The starting design is a nanobody set against an SCP2 domain-containing protein from the Asgard group. All structures and binding outcomes here come from computation, not measurement.

Target sequence: MIASKLYNFLEGYFPNNPGLMNFLKPGAMWEYIIKSPNLDGEQSQTVLTFHLLKQSDDSLEMVEGPAPAKPDLILYFTEKAILNIITGSPPAEQYYDLYRKIMTHPTEDMDIDYKINKSRLKLWRKGYRLWSKIYKFSHIRR

Starting nanobody: QVQLVESGGGLVQPGRSLRLSCAASGYDVSDGRTAWYRQAPGKQRELVASIRGEDYTIYADSVKGRFTISRDNGKNTVYLQMNSLKPEDTAVYYCNVLLREYWGQGTQVTVSS

Predicted complex (target, then binder):
């Protein structure tokens, strides 16, 4: 899929779903890196980069391109994985249920990873301990 | 820049053990998933095992119970302990971090009489 078309599909979902960042303080920021299907070789290609910023308790901004400052998390998806999850415009709890299913049973076309990109103490002060407990995002709790 | 260096491969007899190492630089292995993949001649690269955090491991069915993935944060290194090796385990083994973003050069494992 062309990057601009993919961005438009994702923009139809993420800004309308601020619940994804429930319990996090304004200023929480995630960078998304969407990868092409796995190819034989060293690296797959990045199809799209965008970031999300929590501006207020009920406002989530989506911007194309890399985060302008160090994001809290960097989130990696295969194109098929992120499209599969957002199909049907799931609310946050269902989004994270689908996320975990892919993470626990990855395939070559359907895979997800993330990088914790700040210290756990800094993330906990931003509300990530509660967020990770509610949405079962276990790495940050520990 | 992220660099991954695999080591510990070799030629071994069936039933024996090997321990593979993936030493990372430019990336802290505690910050995300590290995975071992393997590729046999004429076959697609397949996930063998992955580790995330302290206790989140995944194993391919074909290696479950025989292989153990582990991490040493102090050495910034991820290990794959491979016990009860079979000829079917013969492959180049690759270390990967950050969803296929960075790969090592691979280390050959050959299990043969």

Numbering runs sequentially along each chain, not by an antibody scheme. The nanobody's CDR3 lies across the target's strands, with L99 against target K35, Y76, F77 and D111, and R100 and E101 forming salt bridges to target D111 and K35. In CDR1, Y27 rests on target K115, while R33 pairs with target D111 and D113. CDR2 reaches the target's M103, T104 and H139. This design is the first baseline, the running best against which each mutant is compared.

What happens with G32->S + D55->T + L98->I + L99->T? The mutant ranks far lower, and no reliable pose emerges. L98 had lain against target Y76 and K115, beside L99. Both replacements branch close to the backbone and may fit poorly there, but the substitutions in CDR1 and CDR2 could also contribute.

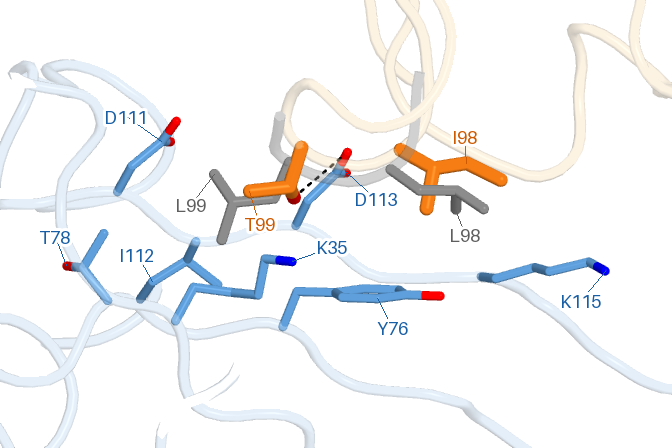
L99->T and L98->I near target K35, Y76 and K115, with old side chains gray, new ones orange and target residues blue. These views use one predicted model apiece and draw its polar contacts as dashes; the description keeps to bonds found in a majority of the models.

How does L99->S fare alone? It is predicted to be tolerated, ranking about level with the baseline, which stays. Serine gives up leucine's contacts with target K35, Y76 and F77, but keeps the backbone hydrogen bond to D113 and adds a hydrogen bond to D111. Polar bonding may offset the lost nonpolar surface.

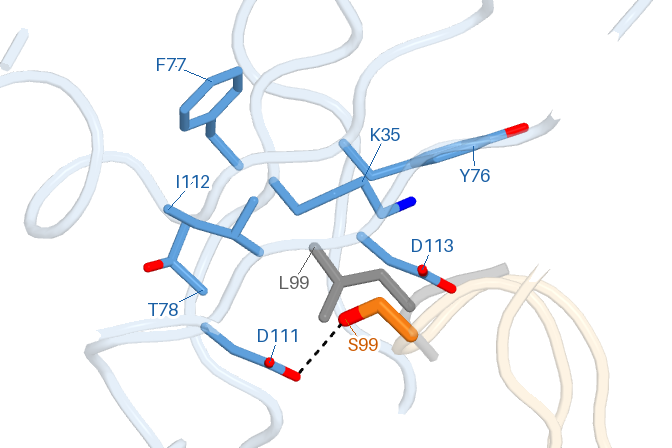
L99->S with target K35, Y76, D111 and D113.

What about D55->W + L99->Y? Predicted affinity decreases. Position 55 in CDR2 makes no lasting contact before or after. Tyrosine keeps the backbone bond to target D113 and reaches T78, but loses F77. Its hydroxyl may be awkward here, though an exposed tryptophan could also carry a cost.

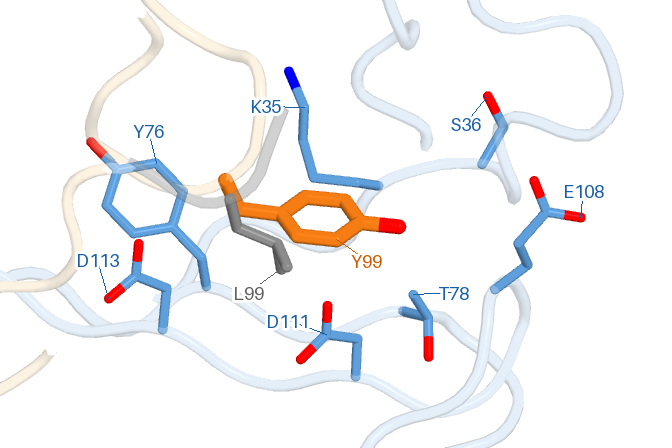
L99->Y with target K35, Y76, T78 and D113.

Does D55->E + I58->W + L99->Y + E101->F change the picture? It brings a predicted loss and a shifted pose. F101 gives up the salt bridge to target K35 and takes over L99's site, while Y99 moves to target M103 and R141. W58 meets target R142 instead of T104 and P106, and E55 stays clear. The binder's D31 also loses its backbone bond to target I116, so the new contacts come at the expense of established ones.

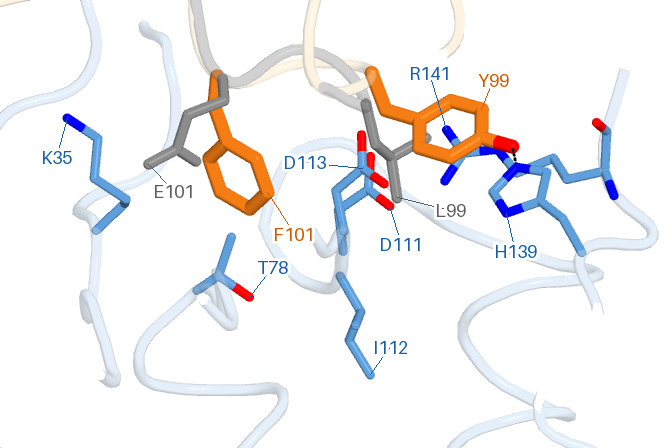
L99->Y and E101->F near target K35, D113 and R141, with the old binder laid onto the new pose.

What does Y27->F do? Predicted binding is reduced. Only a hydroxyl is removed, yet the ring no longer holds against target K115, and the backbone bond from binder D31 to target I116 disappears. The hydroxyl may help position this part of CDR1.

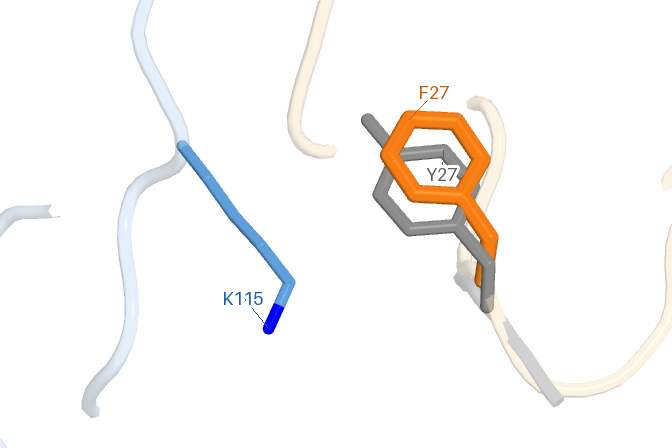
Y27->F with target K115.

And L99->F? This mutant ranks higher and becomes the baseline. Phenylalanine keeps leucine's neighbours and extends to target T78 and I112, suggesting that a flat, nonpolar ring fills the site more fully. Elsewhere, binder R33 gains a hydrogen bond to the backbone of target I112, and R100 a salt bridge to target E108.

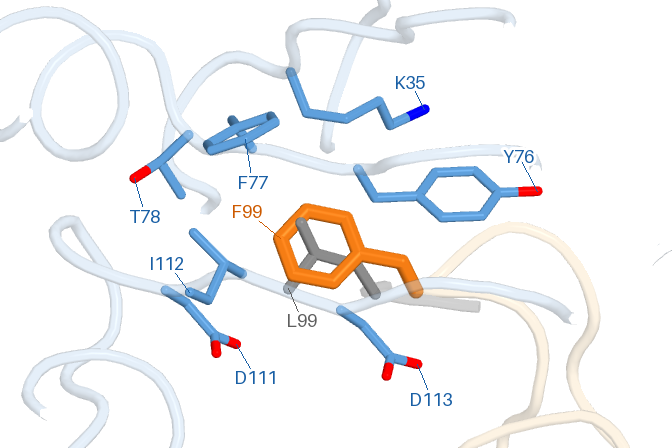
L99->F with target Y76, F77, T78 and I112.

What follows from R52->L + R100->I? A large predicted loss, with no dependable pose. R52 had paired with target D113 and lain against Y114 and H139, while R100 had paired with target E108 and D111. Shorter aliphatic side chains cannot make those salt bridges and may offer too little in exchange, though their separate effects are unknown.

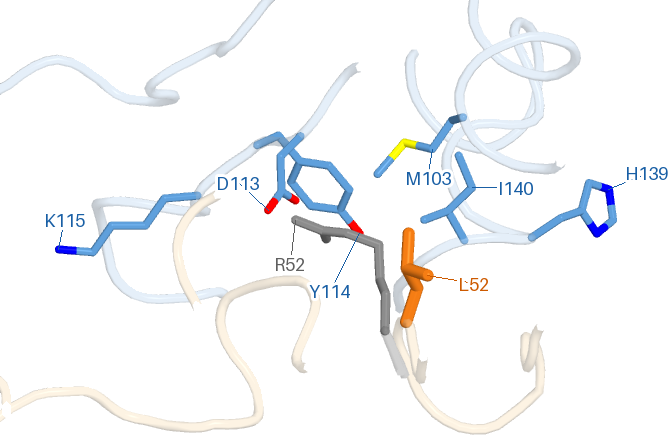
R52->L with target D113, Y114 and H139.

How does R33->K + R52->F compare? Predicted affinity increases, and both substitutions enter the baseline. K33 retains the salt bridge to target D111 and trades the one to D113 for a backbone hydrogen bond. F52 also gives up a salt bridge to D113, settling among target M103, Y114 and H139, while binder G53 gains a backbone bond to Y114. An aromatic ring plausibly suits these sulfur-bearing and aromatic neighbours, but the credit belongs to the pair.

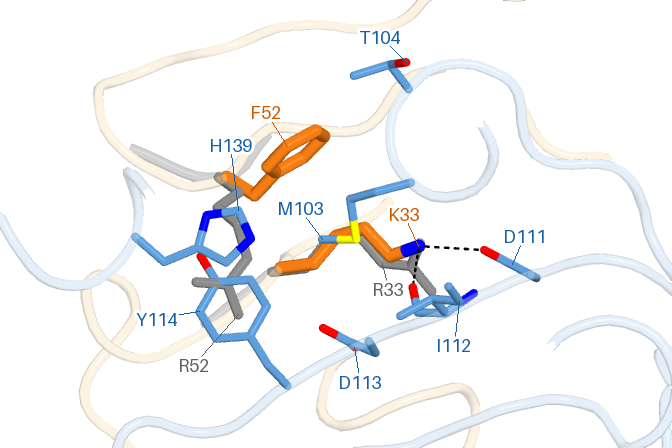
R33->K and R52->F with target M103, D111, D113, Y114 and H139.

Where does D28->T + D55->N + F99->L + R100->Y lead? To a predicted gain and a new baseline. Positions 28 and 55 shed negative charges without making steady contact. The restored L99 lets go of target T78, and binder L98 gains a backbone bond to target D113. Y100 exchanges arginine's salt bridge to target D111 for contact with the loop residues P37, N38 and S44. That broad ring may drive the gain, but it is not isolated here, and nothing shows that leucine itself beats phenylalanine.

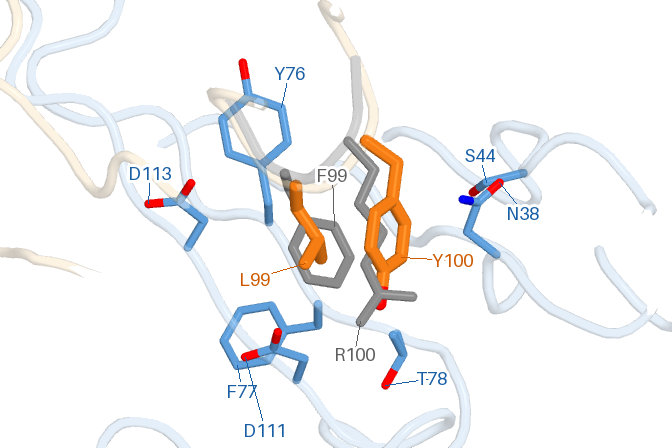
F99->L and R100->Y with target N38, S44, Y76 and D111.

What is the effect of Y27->A? It is predicted to be damaging. The contact with target K115 is lost, presumably because a methyl group cannot reach the lysine's long carbon chain as tyrosine does.

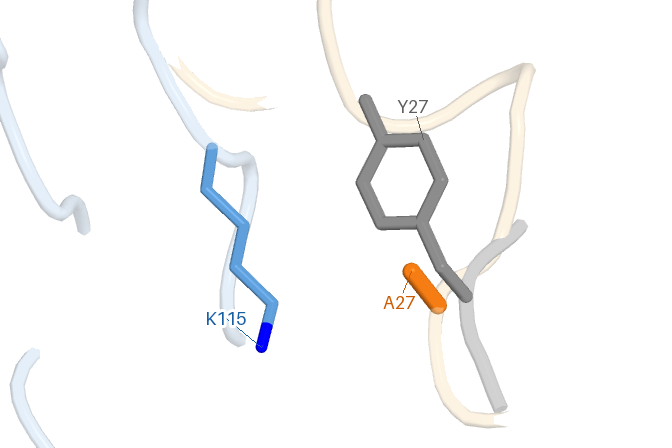
Y27->A with target K115.

What does V97->K bring? The mutant ranks far lower. Like valine, lysine only grazes target D113, forming no salt bridge. Binder D31 loses its bond to target I116, and K33 its close fit against D113, although Y27 and R45 gain contacts. A long, charged side chain at the base of CDR3 may disturb how the loops sit.

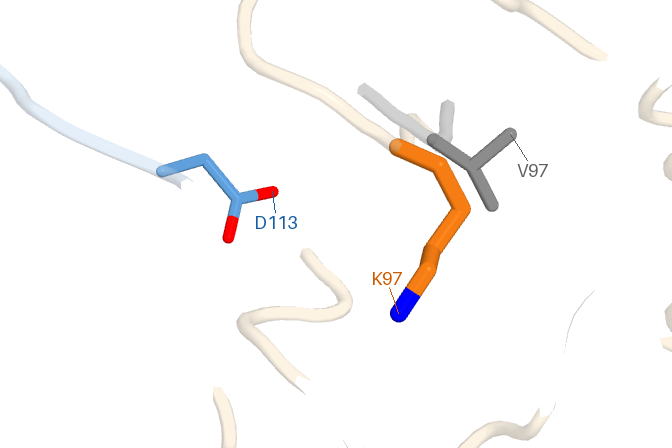
V97->K with target D113.

How about Y27->W + L99->M? Predicted binding is reduced. Tryptophan still meets target K115, and methionine keeps leucine's partners while adding T78 and D113. Nearby, binder Y100 gains a hydrogen bond to target D111 but leaves P37, and E101 leaves target Y76. These contacts do not clearly explain the decline.

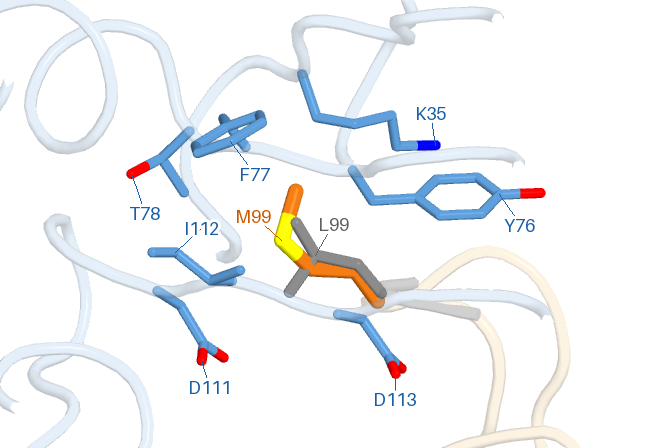
L99->M with target K35, Y76, T78 and D113.

What happens with Y27->S? Predicted affinity decreases. The contact with target K115 vanishes, and binder F52 slips from target Y114 and H139 toward I140. Since neither serine's hydroxyl nor phenylalanine's ring suffices, tyrosine's combination of the two seems to matter.

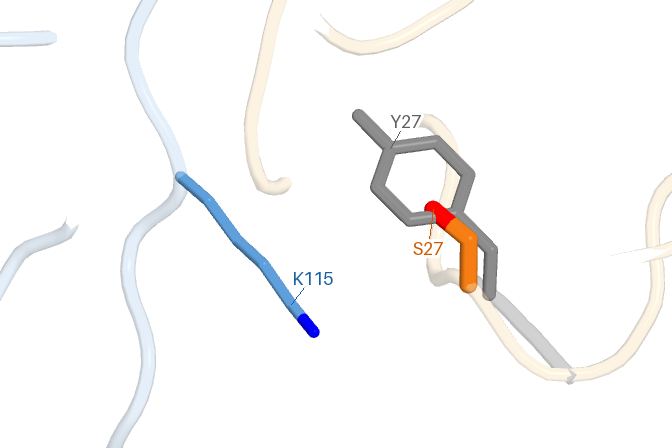
Y27->S with target K115.

And Y100->S? The result is a predicted loss. Serine hydrogen-bonds to target N38 but no longer covers P37 and S44, and binder F52 loses target H139. A small polar group apparently cannot replace the ring's spread across this loop.

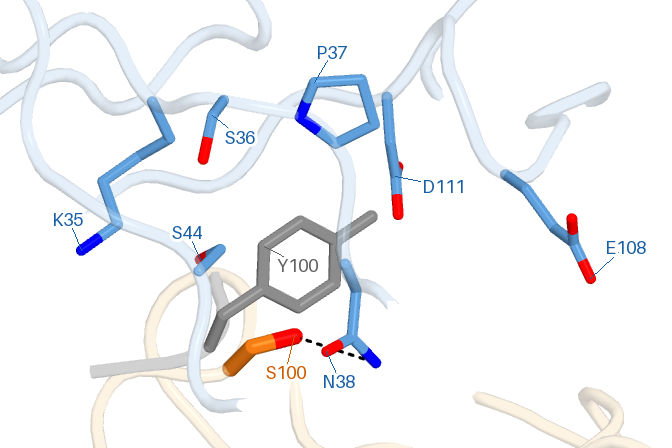
Y100->S with target P37, N38 and S44.

What comes of F52->I + L98->K + L99->Y + Y100->R? It is predicted to be severely damaging, and no trustworthy pose is found. The rings facing target Y114 and P37 are both removed, and a lysine replaces the leucine beside target K115, where like charges could repel. No single substitution can be blamed.

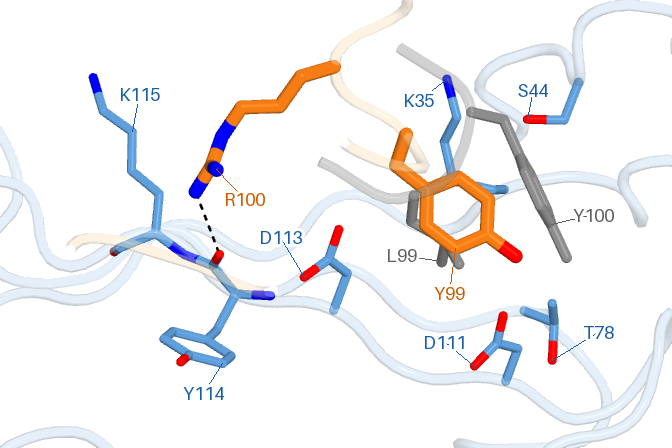
L99->Y and Y100->R near target K35, S44, D111 and D113.

The best design overall carries D28->T + R33->K + F52 in place of R52, together with D55->N + R100->Y, and has leucine back at position 99. It ranks far higher than the start, and its interface is predicted with confidence.

Final nanobody: QVQLVESGGGLVQPGRSLRLSCAASGYTVSDGKTAWYRQAPGKQRELVASIFGENYTIYADSVKGRFTISRDNGKNTVYLQMNSLKPEDTAVYYCNVLLYEYWGQGTQVTVSS

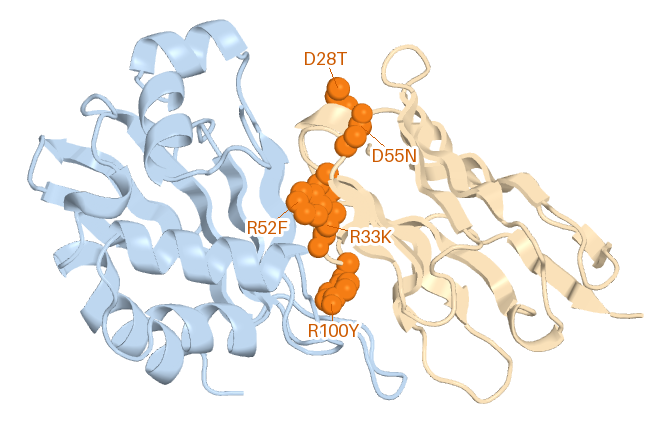
The whole final complex, with the target pale blue, the binder pale orange and side chains that differ from the start as orange spheres.

For this target, the predictions favor a binder that hydrogen-bonds along the strand running from target I112 to I116, through binder positions 31, 33, 53, 98 and 99. Around those bonds, they favor tyrosine at 27 against target K115, a positive side chain at 33 for target D111, and phenylalanine at 52 among target M103, Y114 and H139. In CDR3, they favor leucine at 98, leucine or phenylalanine at 99 against target Y76 and F77 (serine is tolerated), tyrosine at 100 over the target's P37 loop, and glutamate at 101 for target K35.

The predictions argue against replacing Y27, putting lysine at 97 or shrinking Y100 to serine. Aliphatic residues at 52 and tyrosine at 99 also look unpromising, though they appear only alongside other substitutions.